Biochemist: The target is a GIY-YIG nuclease family protein from Eggerthellaceae: MQTDRRKELRDAYKSRRPDMGVVELRCTATGQHFLGITRDAAKELNSLRAKLNGGGHPNRPLQQLWSEHGENGFDFHVADTLEYENPEDVSADDLQALRDLLLAEDPEACKIWK

The starting antibody Fv is: VH: QVQLVQSGAEVKKPGASVKVSCKAFGYTFTDYLIHWVRQAPGQGLEWVGWIYPLINFTRYAQKFQGRVTMTRDTSISTAYMELSRLRSDDTAVYYCARSLGITPHFGLDYWGQGTMVTVSS VL: DIQMTQSPSSVSASVGDRVTIACQASQSVKNRLNWYQQRPGKAPQLLIYKASSLASGVPSRFSGSGSGTDFTLTINSLQPEDFATYYCQQALGKRSTFGGGTKLEIK

Predicted structure:
């Protein structure tokens, strides 16, 4: 049994449009910055925070900076996104193509993940 | 043989829009950026923007933000530039050009023949 | 945006001369600097990319140098086909800009 209210909530969740693209972590003290792909930028910070706070991130320069400055020493933002009609239309290869483009534009940037 | 072939000359009134096409031959269209560069009569080159056809991603010069739209049709290897709210100082030859690779700092190695757009009352 | 200033705006020279054209950026563009030749009525052609790399098919009498803010295009032993307008282009970051051009004329 569904009410108009329950249908409205379900429709809103189905129409959720997460930002897919590339996020940037920037150490505010040093200016060092790192790019990573994401299918959901809103959730990406939590995933990165957990890994970096735990000390187990495989990017050793990034992990060292995070350990020295803490998460409050970093800015996190969406660098660029891909437009999509259906989420399935954006492949991992498409996201990597965008990241590689942004890395080519800025030789000072590094990858978040190897 | 790499080649870029553009649509023909256009004459427009102020306030109209123009859409210029650029068809690519002899290479994998989606692997390279397509830039748009214009040149007013007797003037220098002015960068308008580029499109990355593989992912339909664009960057525009700030001057043109909000007036230019770059699109493509990968099934016919064709890029488009549409410029709206035309003014007389938009009169120029409009070139498409391919980047050497996917980054602009490798230069623009192949150019279209240019499309003259004339905006006059 | 990064401003690109070319000098001189024009130069007169003879066949066989050595000619130097300068390009200055308003801030560092590292080595992200390209050079183009444009003959009258024709589309531009790439000469040099990444400040000093010679594009395919370009004669070795052309060379580029510089980094940061100051760049030079040099033509050794000028030929008749070299009389054209030359443009620099910065390609750092998200947006590109061209210099105002240098017209090379027969003396």

Where do they meet?

Structural biologist: Along the target's helix from D94 to E105, plus nearby D80, L82, P107 and E108, a surface mixing leucines with acidic residues. Every structure and binding effect here is computed rather than measured. Numbering is sequential along each chain, and antibody residues are marked heavy or light; the rest are the target's.

Biochemist: Heavy R59, in CDR-H2, forms salt bridges with D80 and E105. Does binding survive heavy R59→I intact?

Structural biologist: No, predicted binding weakens sharply, and no reliable pose emerges. Isoleucine cannot pair with either carboxylate, which probably explains the loss.

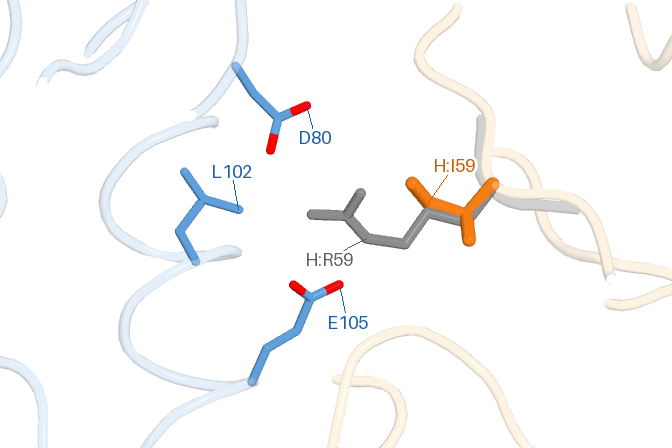
Heavy R59→I overlaid on the earlier pose, with the old side chain gray, the new one orange, and target D80, L102 and E105 blue. Here and below, any dashes link polar atoms that lie close in one sampled model; only those that persist from model to model count as bonds in the text.

Biochemist: Heavy F57 rests against D80, L82, L98 and L101, while light K30, in CDR-L1, pairs with E108. True or false: heavy F57→M + light K30→H would favor binding.

Structural biologist: False; it is predicted to disfavor binding strongly. The docking becomes uncertain. Losing the ring among those leucines may be responsible, but the edits aren't separated.

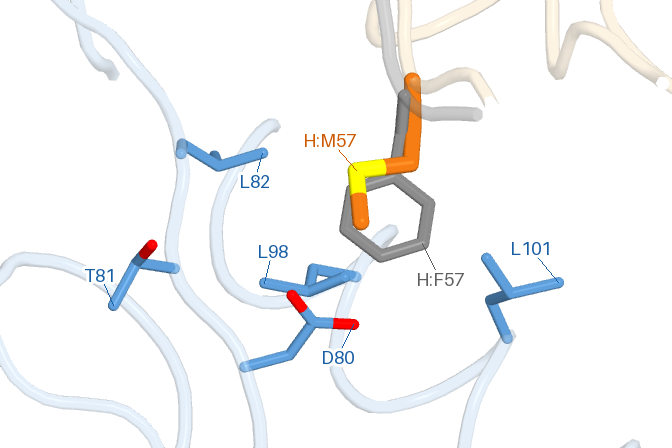
Heavy F57→M with target D80, T81, L82, L98 and L101.

Biochemist: Heavy Y52 grazes A97 and L101, beside the patch heavy F57 covers. Is heavy Y52→D + heavy F57→S a good idea or a bad one?

Structural biologist: Bad; modelled binding drops steeply, leaving no dependable pose. Two small polar residues presumably cover the leucines poorly, though either edit could dominate.

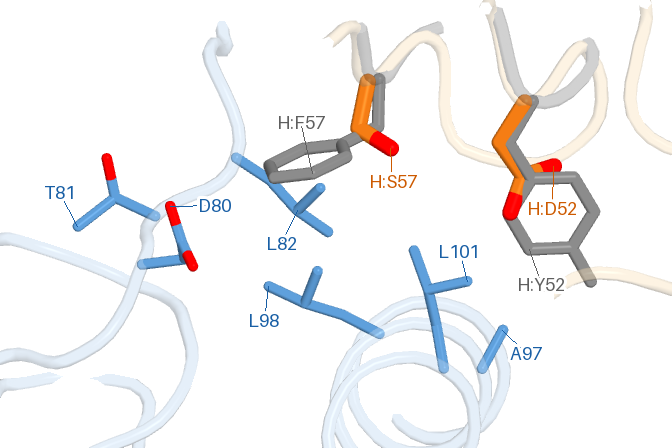
Heavy Y52→D + heavy F57→S overlaid on the earlier pose, near target L82, A97, L98 and L101.

Biochemist: Does binding survive light K30→L, which gives up the E108 salt bridge?

Structural biologist: Yes, and it is predicted to improve, so this becomes the working design. Leucine just brushes P107. A nonpolar neighbor for that ring may be worth more than a salt bridge competing with water.

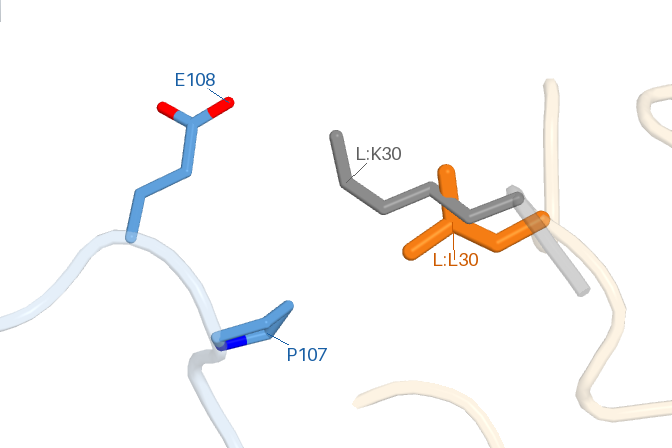
Light K30→L with target P107 and E108.

Biochemist: Light R32 hydrogen-bonds to the backbone of A104 and E105 and leans on P107; heavy R59 bridges D80 and E105. True or false: heavy R59→Y + light R32→K would improve on the working design.

Structural biologist: False; expected binding is far weaker, with no trustworthy placement. I suspect the lost salt bridges again, although lysine may also reproduce arginine's hydrogen bonds poorly.

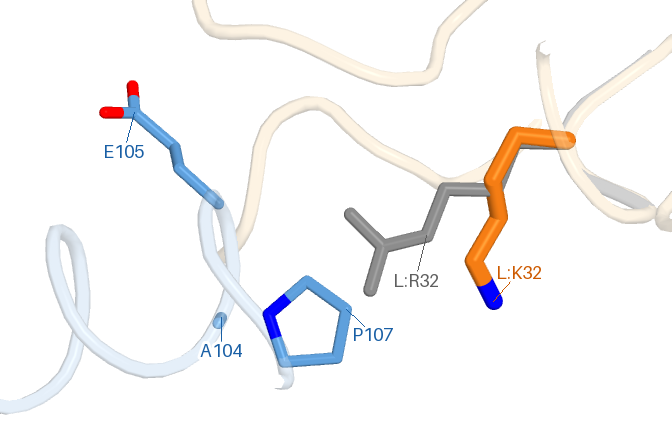
Light R32→K overlaid on the earlier pose, near target A104, E105 and P107.

Biochemist: Heavy I55, in CDR-H2, nestles among L82, D94, A97 and L98. Heavy I55→V: good idea or bad?

Structural biologist: Bad; computed binding falls sharply. The mutant has no settled pose despite losing only one carbon, suggesting that this spot needs filling precisely.

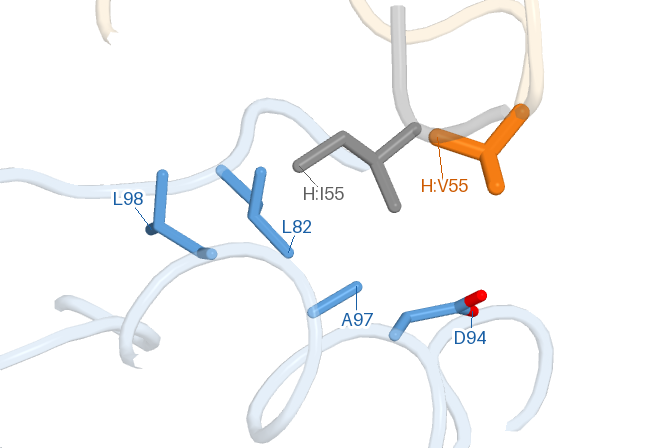
Heavy I55→V with target L82, D94, A97 and L98.

Biochemist: Does binding survive a larger residue in that same niche, heavy I55→Y?

Structural biologist: No, it weakens greatly in the prediction, again without a reliable pose. Tyrosine is probably too bulky, so shape seems to matter alongside hydrophobicity.

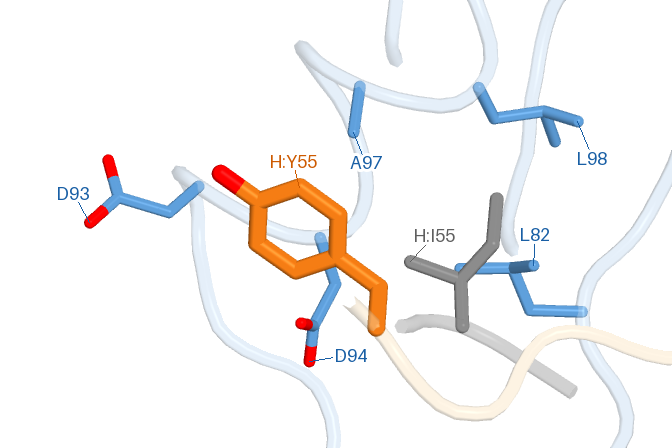
Heavy I55→Y with target L82, D93, D94, A97 and L98.

Biochemist: Heavy H105, in CDR-H3, scarcely reaches A104. True or false: heavy H105→E would favor binding.

Structural biologist: True, as predicted, and the edit joins the working design. The glutamate makes no lasting contact with the target, so the contacts don't explain the gain.

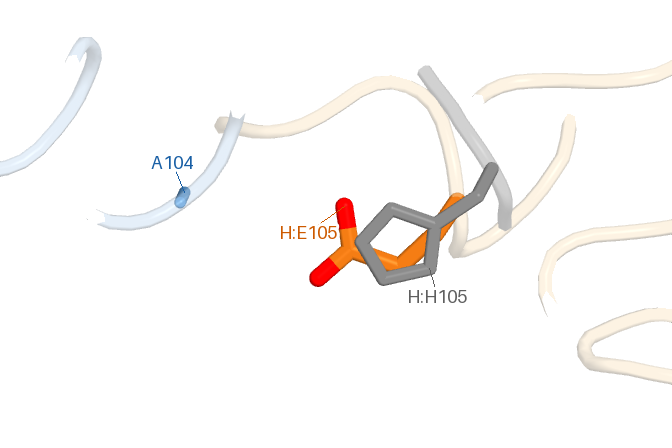
Heavy H105→E with target A104.

Biochemist: Heavy I102 skims L101, and light N31 has no steady target partner. Is heavy I102→P + light N31→D a good idea?

Structural biologist: It is; predicted affinity rises, and both edits are kept. The proline still only skims L101, and the aspartate has no steady partner either. Elsewhere, heavy P104 settles against L101 while light R32 leaves P107. Proline may stiffen CDR-H3 helpfully, but neither edit can take sole credit.

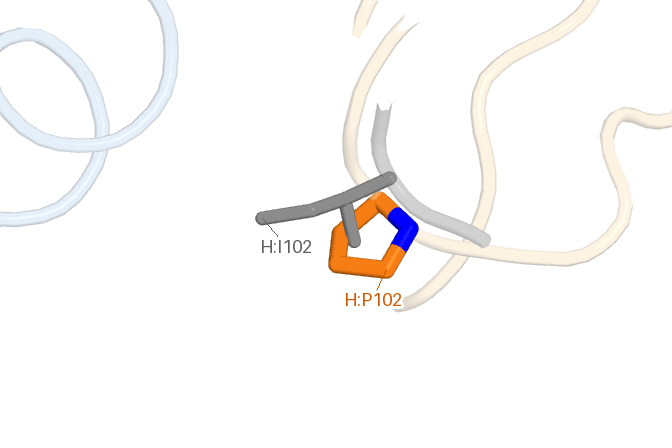
Heavy I102→P, with no target residue close enough to draw.

Biochemist: Light K94, in CDR-L3, lightly touches E105. Does binding survive light K94→D intact?

Structural biologist: No, modelled binding is much weaker. The aspartate lies against E105, and their like charges probably repel. Heavy Y52 also loses its packing with A97, as does heavy F57 with L82.

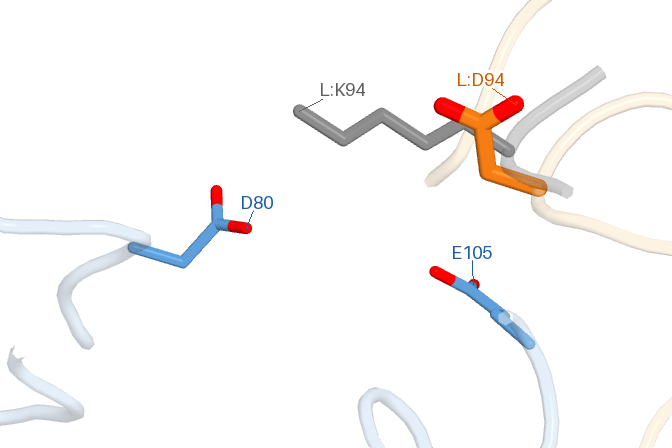
Light K94→D with target D80 and E105.

Biochemist: Light G93 shares a backbone-to-backbone hydrogen bond with E105. True or false: light G93→A would favor binding.

Structural biologist: False; binding is expected to weaken. That bond disappears and heavy Y52 slips off A97, although heavy R59 gains packing against E105. The bond may need a backbone shape that glycine adopts more easily.

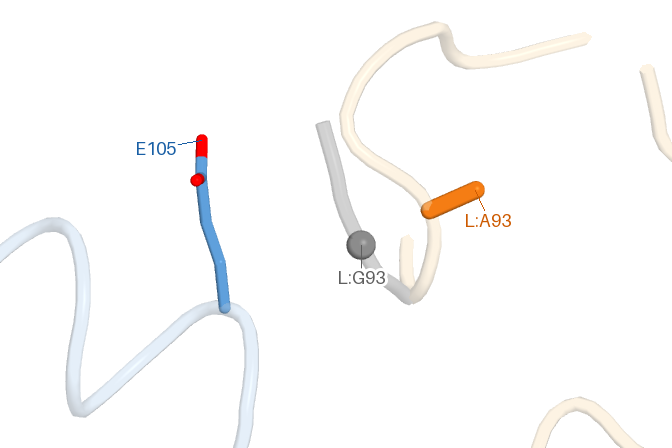
Light G93→A with target E105.

Biochemist: Back to heavy I55, amid L82, D94, A97 and L98. Heavy I55→T: good idea or bad?

Structural biologist: Bad; predicted binding drops steeply, and the placement is uncertain. Threonine is branched like isoleucine but shorter and polar, likely a poor match for the leucines.

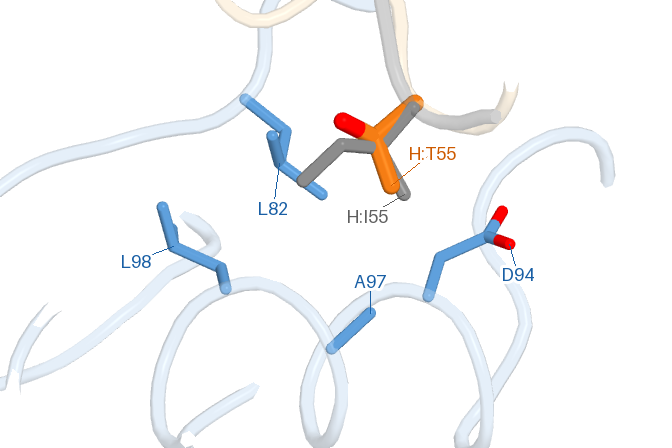
Heavy I55→T overlaid on the earlier pose, near target L82, D94, A97 and L98.

Biochemist: Heavy P102 makes only glancing contact with L101. Does binding survive heavy P102→L intact?

Structural biologist: No, computed binding weakens. Leucine touches L101 just as faintly, and light R32 returns to P107. The contacts don't account for the loss, which fits the idea that proline shapes the loop.

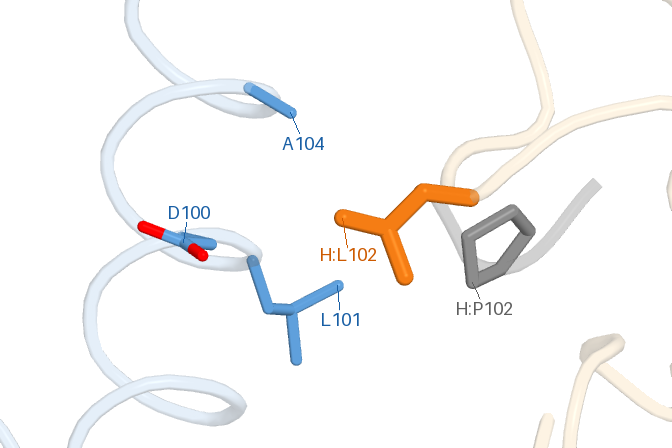
Heavy P102→L with target D100, L101 and A104.

Biochemist: Heavy I55 fills its niche by L82 and L98, and heavy R59 holds D80 and E105. True or false: heavy I55→R + heavy R59→G would favor binding.

Structural biologist: False; the prediction is far worse. The mutant docks differently, with heavy R55 bridging to D93 and D94 and heavy G59 grazing E83. The new salt bridges apparently cannot replace what the two edits remove.

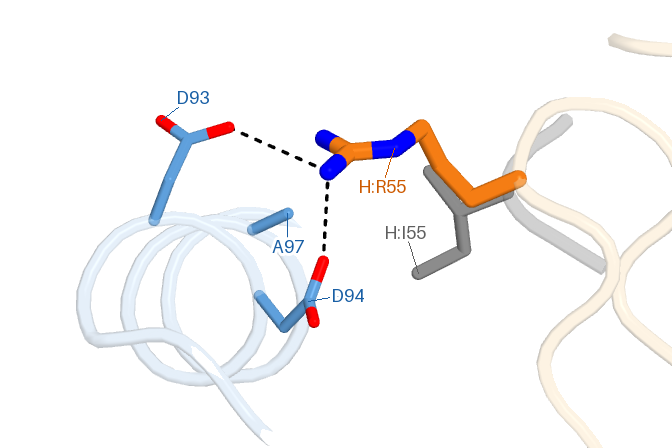
Heavy I55→R near target D93, D94 and A97, with the old binder overlaid on the new pose.

Biochemist: Which design comes out best overall?

Structural biologist: The one carrying heavy I102→P + heavy H105→E + light K30→L + light N31→D. Its interface is confidently modelled, and its predicted binding is far better than the start's: VH: QVQLVQSGAEVKKPGASVKVSCKAFGYTFTDYLIHWVRQAPGQGLEWVGWIYPLINFTRYAQKFQGRVTMTRDTSISTAYMELSRLRSDDTAVYYCARSLGPTPEFGLDYWGQGTMVTVSS VL: DIQMTQSPSSVSASVGDRVTIACQASQSVLDRLNWYQQRPGKAPQLLIYKASSLASGVPSRFSGSGSGTDFTLTINSLQPEDFATYYCQQALGKRSTFGGGTKLEIK

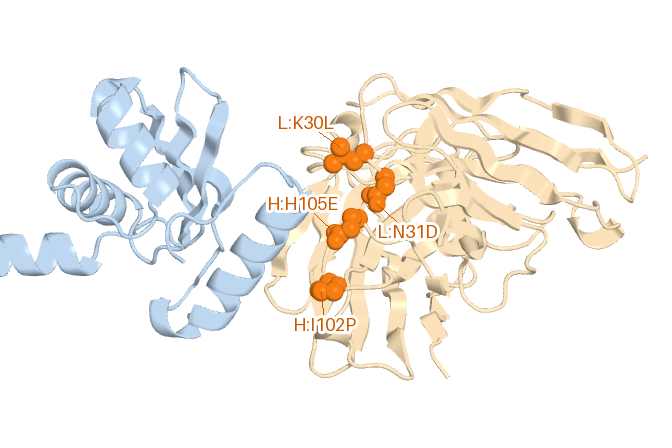
The final complex, target pale blue and binder pale orange, with side chains that differ from the start as orange spheres.

Biochemist: So what does this target want from a binder?

Structural biologist: The predictions favor a closely fitted hydrophobic center: heavy I55 and F57 over the target's L82 and L98, heavy W50 and P104 against L101, heavy Y52 on A97 and heavy T103 on A104. Beside it, they favor arginine at heavy 59 to pair with D80 and E105, and light R32 and G93 to hydrogen-bond to the target's backbone. Leucines at light 30 and 92 suit P107. Proline at heavy 102 and glutamate at heavy 105 are preferred despite little direct contact.

They disfavor smaller, bulkier or polar residues at heavy 55, alanine at light 93, and a negative charge at light 94 next to the target's E105. Every mutant lacking heavy R59 or F57 also fares badly, though the case for the phenylalanine rests on paired edits.